# Designing a minibinder for lumazine synthase

The target is 6,7-dimethyl-8-ribityllumazine synthase from Akkermansiaceae.

Target sequence: MSSARITIVASRYNEQYTDALIENCIQELDIIMPGTRIEIVRVPGAYEVPVAVKRSIVLADKQPRVVIALGVIIKGSTDHADLIGASVTHSLQQIALDTLVPVIHEVILVNDEKQAFARCIGSALNRGREAARAATAMLELIEQPK

Starting minibinder sequence: SAAALQALQAFRNIRFARTLIKTSKYFIGVLENSPDKSEANKRQLEAVKELVKTLEGLLKENEALIDKMGVKEDRAEIYQAIEDAEKQ

Computed backbone of the complex, before any changes:
């Protein structure tokens, strides 16, 4: 368990919130699984997250045991945010099913900056820390005897 | 080593605190510029200001720990190790 490799693929867009999402995820991983090897891959936006996740799994010399996908999409006055969110969600699930590598999906879609702050910094709704906990749970699952 | 692990944890806490302080201060600006004058918004503003104070305390504690542990030369090696780990 302490030698597990986790890859975080995170978008840069809305980095004032996305950076905090990442740091809360890393902090929680350090608490639960100190010494875990973490690789961080940054991409421009949420749309680019799935291709980077697949590359991190398929083209890596050593396949990660779990991938954590992070990002922040803040809805504007248009349906484009919902379409991007849906596309990312579908693609990440398909990658996990195709590769049997768990992909923790916390590319979050929020309505405004108040929700972004609550999800990235808040204690009760912190999606970065939830992502870390979900990743740990999946590591425990995939390392059980069959 | 125990000293190297402690230094790495301190540097991670420093990065964590700096990042969250930056985000929290940005969000304070969002709340202060908001036309929302509700009591809920005022409470949230005060809570985020208090969070910044907590994070600034965490930052100072870990900076002090690094200072007590060694010279800048040791810090450079630790920073490089963190950067190397993050590239993998």
């Amino acid at each position: 368990m302490s030698s597990a490799r986790i890859t975080i693929v995170a978008s840069r867009y809305n980095e004032q919130y996305t950076d905090a999402l990442i740091e809360n995820c890393i902090q929680e991983l350090d608490i639960i699984m100190p010494g875990t090897r973490i690789e961080i891959v940054r991409v421009p936006g949420a749309y680019e997250v799935p291709v980077a996740v697949k590359r991190s799994i398929v083209l890596a010399d050593k396949q990660p045991r779990v991938v954590i996908a992070l990002g922040v999409i803040i809805k504007g006055s248009t349906d484009h945010a919902d379409l991007i969110g849906a596309s990312v969600t579908h693609s990440l699930q398909q990658i996990a099913l195709d590769t049997l590598v768990p992909v923790i999906h916390e590319v979050i879609l929020v309505n405004d900056e108040k929700q972004a702050f609550a999800r990235c910094i808040g204690s009760a709704l912190n999606r970065g820390r939830e992502a870390a906990r979900a990743a740990t749970a999946m590591l425990e699952l995939i390392e059980q005897p069959k | 080593s125990a000293a190297a692990l402690q230094a790495l944890q301190a540097f991670r806490n420093i990065r964590f605190a700096r990042t969250l302080i930056k985000t929290s201060k940005y969000f304070i600006g969002v709340l202060e510029n908001s036309p929302d004058k509700s009591e809920a918004n005022k409470r949230q503003l005060e809570a985020v200001k208090e969070l910044v104070k907590t994070l600034e305390g965490l930052l100072k504690e870990n900076e002090a720990l690094i200072d007590k542990m060694g010279v800048k030369e040791d810090r450079a090696e630790i920073y490089q190790a963190i950067e190397d780990a993050e590239k993998q």

All structures and binding effects here are computed predictions, not measurements.

## N13S/S24D/F27A

The starting design is the first incumbent, or best design so far, and all three mutations lie in its first helix. N13 hydrogen-bonds to target Q27, S24 grazes target F117 and I121, and F27 packs against target E113, K114 and F117.

The variant is predicted to bind far worse. It docks differently, with S13 hydrogen-bonded to target E48, D24 salt-bridged to target R55 and A27 making no lasting contact. Removing a ring and placing a charge beside hydrophobic residues could each disfavor the original site.

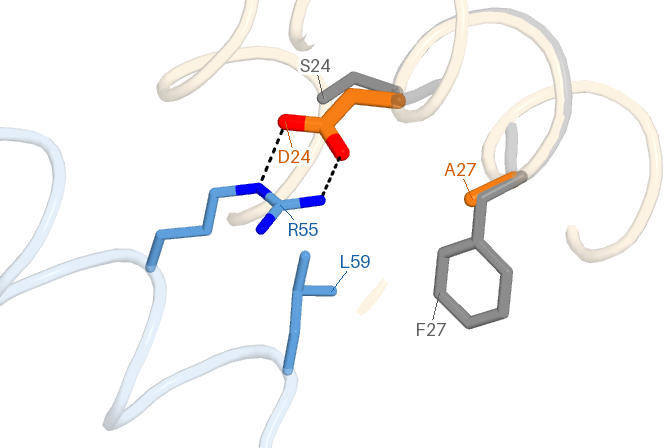
F27A and S24D near target R55 and L59, with the old binder laid onto the new pose, old side chains in gray, new ones in orange and target residues in blue. Only one of the repeated predictions is pictured each time, with dashes for its possible hydrogen bonds; some don't hold up in repeat predictions, and the text doesn't count them.

## F16W/T19S/T23M

In the first helix, F16 lies against target E23, N24 and Q27, and T19 against target D19 and E23. Binder T23 nestles among target Q16, Y17, A20 and I121, hydrogen-bonding to the Q16 backbone.

This variant comes out behind in the prediction, even though W16 and S19 both add hydrogen bonds. M23 reaches target F117 and C120 but cannot make threonine's backbone bond, which may be part of the cost.

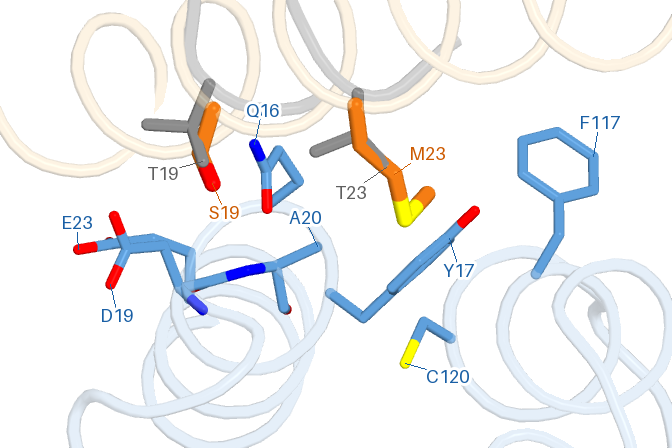
T23M and T19S with target Q16, Y17, D19, A20, E23, F117 and C120.

## T19K/T23I/F27M

These mutations replace the binder's two threonines over target Q16 to E23, along with the ring resting on target F117.

Predicted binding is much weaker, and no reliable pose emerges. Isoleucine keeps threonine's branching without its hydroxyl, methionine lacks a flat face, and lysine adds length and charge. Any of them could be responsible.

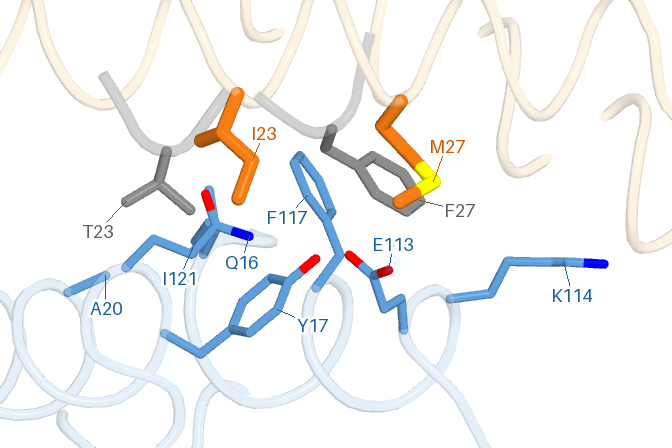
T23I and F27M with target Q16, Y17, A20, E113, K114, F117 and I121.

## N13L/I66G/D74Y

Binder N13 hydrogen-bonds to target Q27. Neither I66, in a loop, nor D74, in the third helix, has a lasting target contact.

The variant comes out far ahead in the prediction and becomes the incumbent. L13 packs against target Q27, while G66 and Y74 make no steady contact. Binder L5, Q9 and R12 gain packing on target P34, D30 and I26, respectively, although a few other contacts lapse. The start of the first helix may sit more snugly, but no single mutation can take the credit.

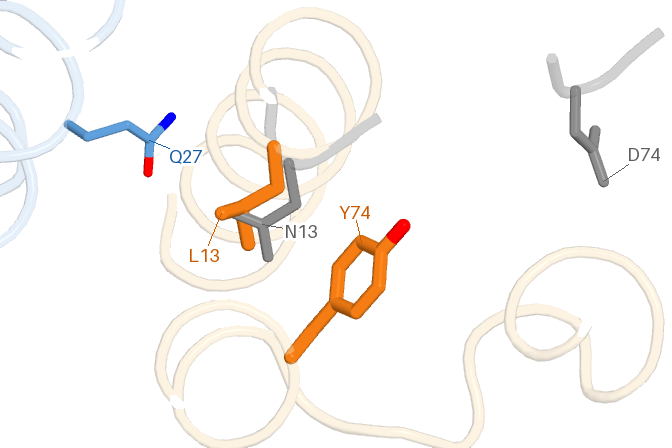
N13L and D74Y with target Q27.

## Q9L/A17V/E73A

Binder Q9, early in the first helix, touches target D30 and hydrogen-bonds to its backbone. A17 and E73 make no steady target contact.

The mutations are predicted to be tolerated, with no clear gain, so the incumbent stays. L9 still packs against target D30, suggesting that the hydrogen bond is dispensable.

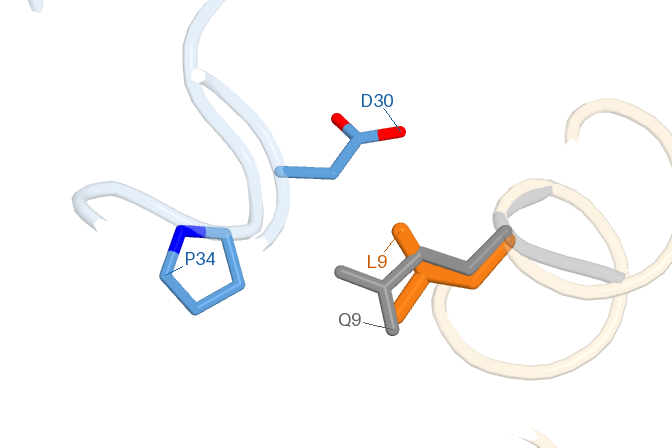
Q9L with target D30 and P34.

## Y26N/F27M/E86M

Binder Y26 covers target Q16 and Y17, and F27 contacts target Y17, E113, K114 and F117. In the third helix, E86 packs against the target's G122–S123 loop and hydrogen-bonds to S123.

The combination is predicted to be very damaging. N26 loses its hold, M27 no longer reaches target Y17, and M86 packs without hydrogen bonds. Stripping away both rings and a polar anchor probably loosens the whole patch.

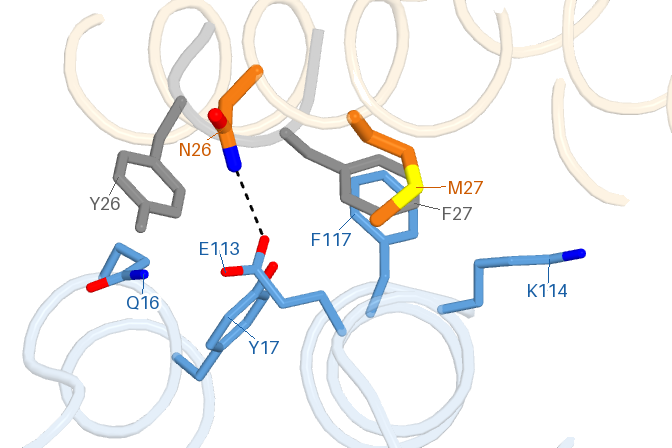
F27M and Y26N with target Q16, Y17, E113, K114 and F117.

## L13I/Y26F/F27Y

Here binder L13, which touches target Q27, becomes its branched isomer. The rings at 26 and 27, over target Y17 and its neighbors, trade a hydroxyl.

Predicted binding is about the same, and the incumbent stays. I13 only brushes target Q27, but F26 still covers target Q16 and Y17, and Y27 packs on target E113, K114 and F117. The rings seem to matter more than the hydroxyl.

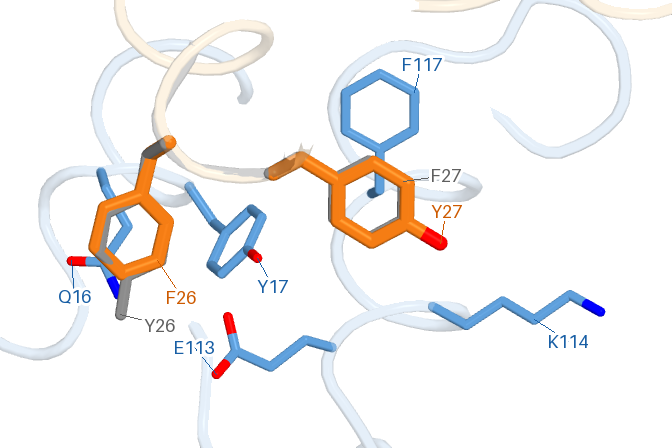
F27Y and Y26F with target Q16, Y17, E113, K114 and F117.

## L5F/R15D/F27S

Along the first helix, L5 touches target P34, R15 forms a salt bridge with target E23, and F27 lies on the target patch around F117.

The variant falls far behind in the prediction and has no dependable pose. Aspartate would face a like charge at target E23, and serine would leave F117 less covered. The effect of enlarging L5 cannot be separated from these.

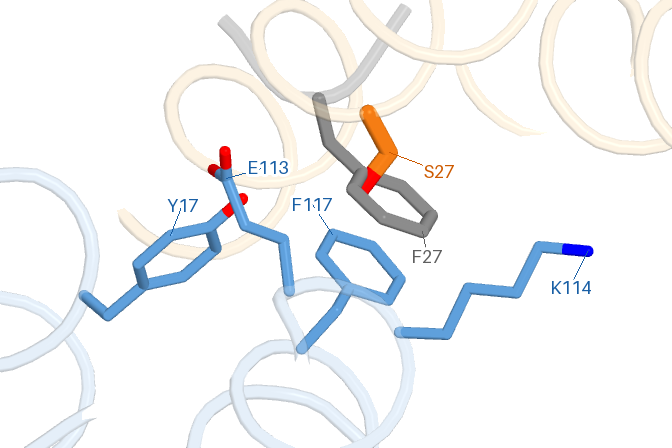
F27S with target Y17, E113, K114 and F117, the variant laid onto the incumbent's pose.

## F27R/N41Y/I82L

Each binder helix receives a mutation. F27 packs against the target surface around K114 and F117, N41 hydrogen-bonds to that same lysine, and I82 touches target G122.

These changes are predicted to weaken binding greatly, leaving the docking uncertain. Arginine would bring positive charge close to target K114, and tyrosine might crowd it.

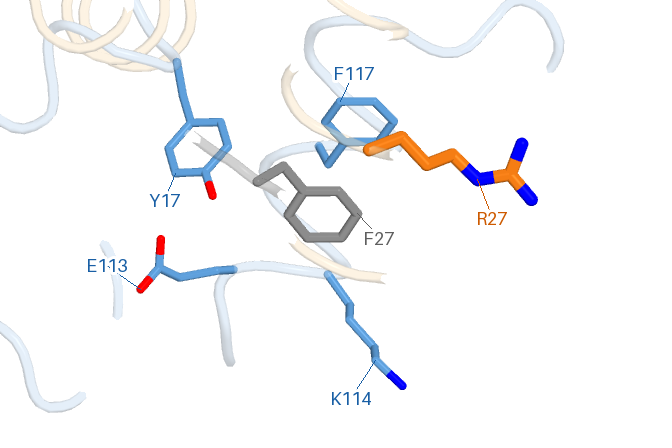
F27R with target Y17, E113, K114 and F117, the variant laid onto the incumbent's pose.

## Q9L/L20T/N62M

Binder Q9 contacts target D30, and L20, midway along the first helix, rests on target I121. N62, in the second helix, has no steady target contact.

This set is predicted to be advantageous and becomes the incumbent. L9 and T20 keep those packing partners, and M62 stays off the interface. Binder S24 now packs on target F117 and binder I82 on target I121, while L13 eases away from target Q27.

Q9L brought no gain in its earlier combination, which points tentatively to L20T or N62M. A smaller residue at 20 may let its neighbors settle closer.

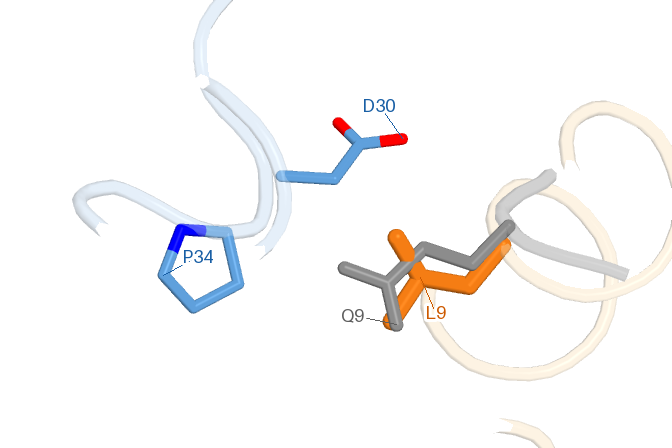
Q9L with target D30 and P34.

## R12E/R75Q/E86D

Binder R12 packs on target I26 and forms a salt bridge with target D30. In the third helix, R75 contacts target Q27 and I31, and E86 hydrogen-bonds to target S123 and the A124 backbone.

The variant is predicted to bind much worse. Q75 and D86 preserve most of the old contacts, but E12 puts negative charge next to target D30. Turning attraction into repulsion is the likeliest cause.

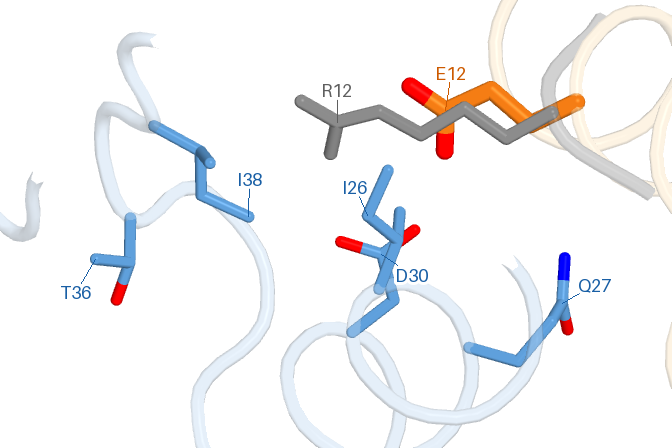
R12E with target I26, Q27, D30, T36 and I38.

## A17V/V48T/E77K

Of these binder residues, only V48 in the second helix steadily touches the target, at F117.

The prediction is essentially level, so nothing is carried forward. T48 only skims target F117, while V17 and K77 make no lasting contact. Close packing from position 48 appears optional.

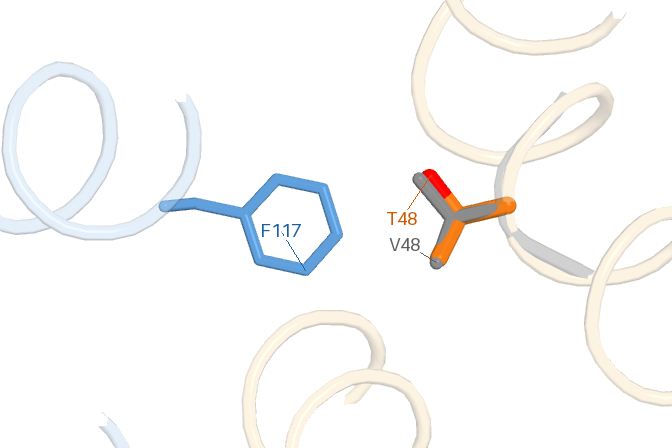
V48T with target F117.

## L5R/F27L/L31A

In the first helix, L5 meets target P34, F27 packs on target K114 and F117, and L31 grazes K114.

The variant is predicted to be severely damaging, and no convincing pose is found. Leucine keeps position 27 hydrophobic but may not replace a ring's broad face. The new charge at 5 and the trimmed side chain at 31 could also contribute.

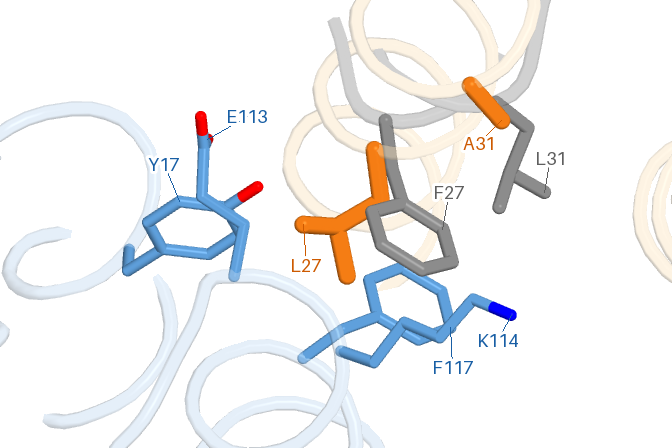
F27L and L31A with target Y17, E113, K114 and F117, the variant laid onto the incumbent's pose.

## L13P/Y79A/E83D

Binder L13 now only brushes target Q27. In the third helix, Y79 packs against target I31 and R129, and E83 is in light contact with target S123.

The variant comes out far behind in the prediction. P13 and A79 make no steady contact, while D83 hydrogen-bonds to target S123. Binder L5 and L9 lose their packing, and R12 its salt bridge. Proline lacks the backbone NH that a helix needs, so it plausibly distorts this stretch.

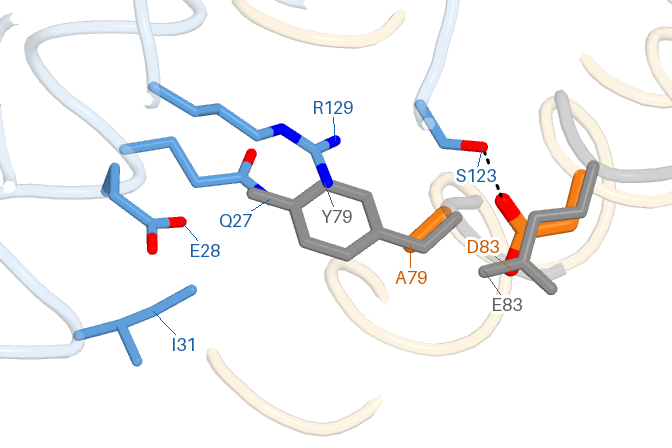
Y79A and E83D with target Q27, E28, I31, S123 and R129.

## F16V/V30L/E83R

Binder F16 spans target E23, N24 and Q27. V30, later in the same helix, touches target E113, and E83 grazes target S123.

Predicted binding drops sharply. L30 and R83 make much the same contacts as before, but V16 no longer reaches target N24, and binder R12 and R75 lose their hydrogen bonds to target Q27. Valine may be too small to seat this region, and it is also less comfortable in a helix.

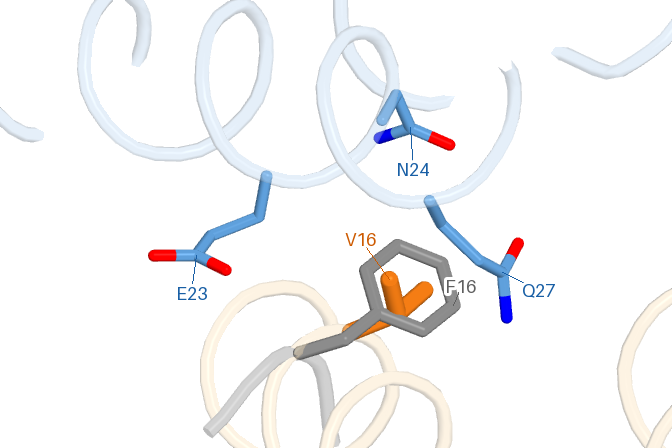
F16V with target E23, N24 and Q27.

## L5S/R15F/Y26L

Binder L5 touches target P34, and R15 pairs with target E23. Y26 packs on target Q16 and Y17 and hydrogen-bonds to Q16.

The variant is predicted to bind far worse and does not settle into a reliable pose. Changes at both ends of the first helix and in its middle may together remove too much of its grip.

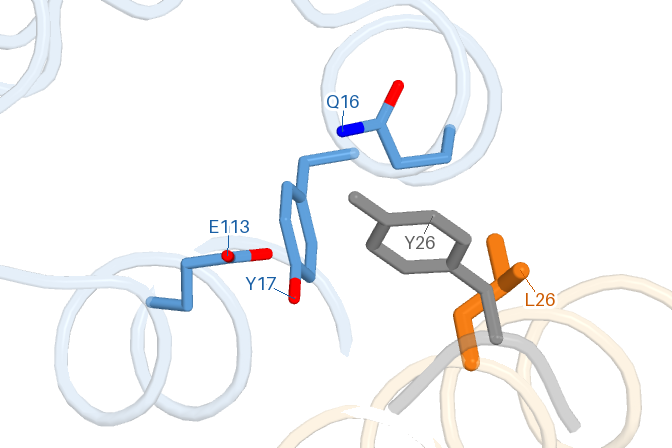
Y26L with target Q16, Y17 and E113, the variant laid onto the incumbent's pose.

## N41T/V48T/E77K

In the second helix, N41 hydrogen-bonds to target K114 and V48 touches target F117. Binder E77 has no steady contact.

These mutations are predicted to be tolerated without improving on the incumbent. T41 keeps the bond to target K114, and T48 again only skims F117. Either small polar side chain seems adequate at 41.

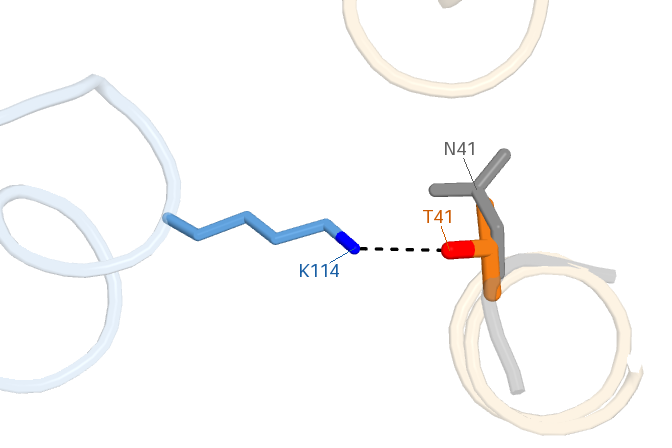
N41T with target K114.

## A64K/G70D/Y79E

Binder A64, in the second helix, and G70, in the following loop, make no lasting target contact. Y79 lies against target I31 and R129.

Predicted binding hardly changes, and the incumbent is kept. K64 and D70 remain off the interface, while E79 forms a salt bridge with target R129, perhaps offsetting the lost packing.

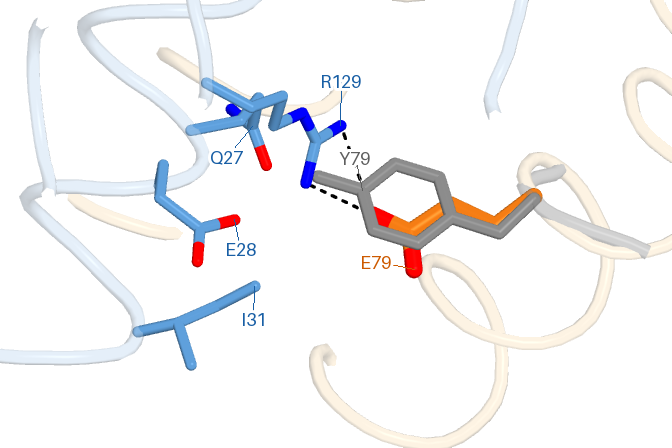
Y79E with target Q27, E28, I31 and R129.

## R15F/Y79G/E83D

Binder R15 is salt-bridged to target E23, Y79 packs on target I31 and R129, and E83 brushes target S123.

The variant comes out about even in the prediction and is not adopted. F15 packs on target E23, G79 loses contact, and D83 hydrogen-bonds to target S123.

Neither the salt bridge at 15 nor the ring at 79 appears essential. That shifts suspicion for the earlier predicted losses toward L5S or Y26L in one variant, and toward L13P in the other.

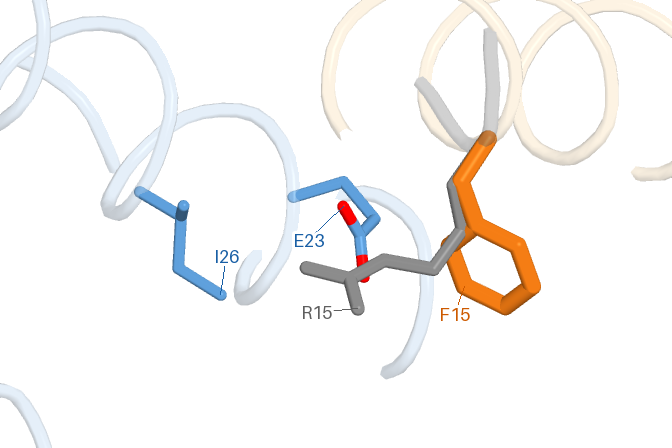
R15F with target E23 and I26.

## The final design

The best design overall carries Q9L/N13L/L20T/N62M/I66G/D74Y. It is predicted to bind far better than the start, with a confidently modelled interface.

Final sequence: SAAALQALLAFRLIRFARTTIKTSKYFIGVLENSPDKSEANKRQLEAVKELVKTLEGLLKEMEALGDKMGVKEYRAEIYQAIEDAEKQ

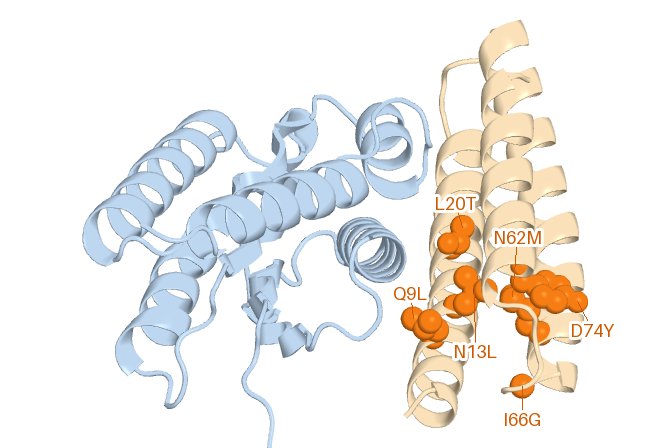
The final complex, with the target in pale blue, the binder in pale orange and side chains that differ from the start as orange spheres.

## What this target wants from a binder

The predictions favor a long first helix running from target P34 to the patch around Y17 and F117, supported by a third helix that reaches the target's G122–A124 loop. Because mutations always came in groups, preferences at individual positions remain inferences.

The clearest preference is for an aromatic ring at binder 27, against target K114 and F117. Phenylalanine and tyrosine both serve, whereas every variant with a nonaromatic residue there is predicted to bind far worse. Position 26 likewise appears to suit a ring over target Q16 and Y17.

Elsewhere on the binder, the predictions favor arginine at 12 beside target D30, phenylalanine at 16, and threonine at 23 for its bond to the target Q16 backbone. Leucines at 9 and 13 and threonine at 20 belong to the improving sets. Keeping L5, T19 and E86 is prudent, although they changed only alongside other plausible causes of loss.

Binder positions 15, 41, 48 and 79 appear more forgiving. The changes to avoid, as predicted, are removing the rings at 16, 26 or 27, placing negative charge at 12 opposite target D30, and putting proline within the first helix.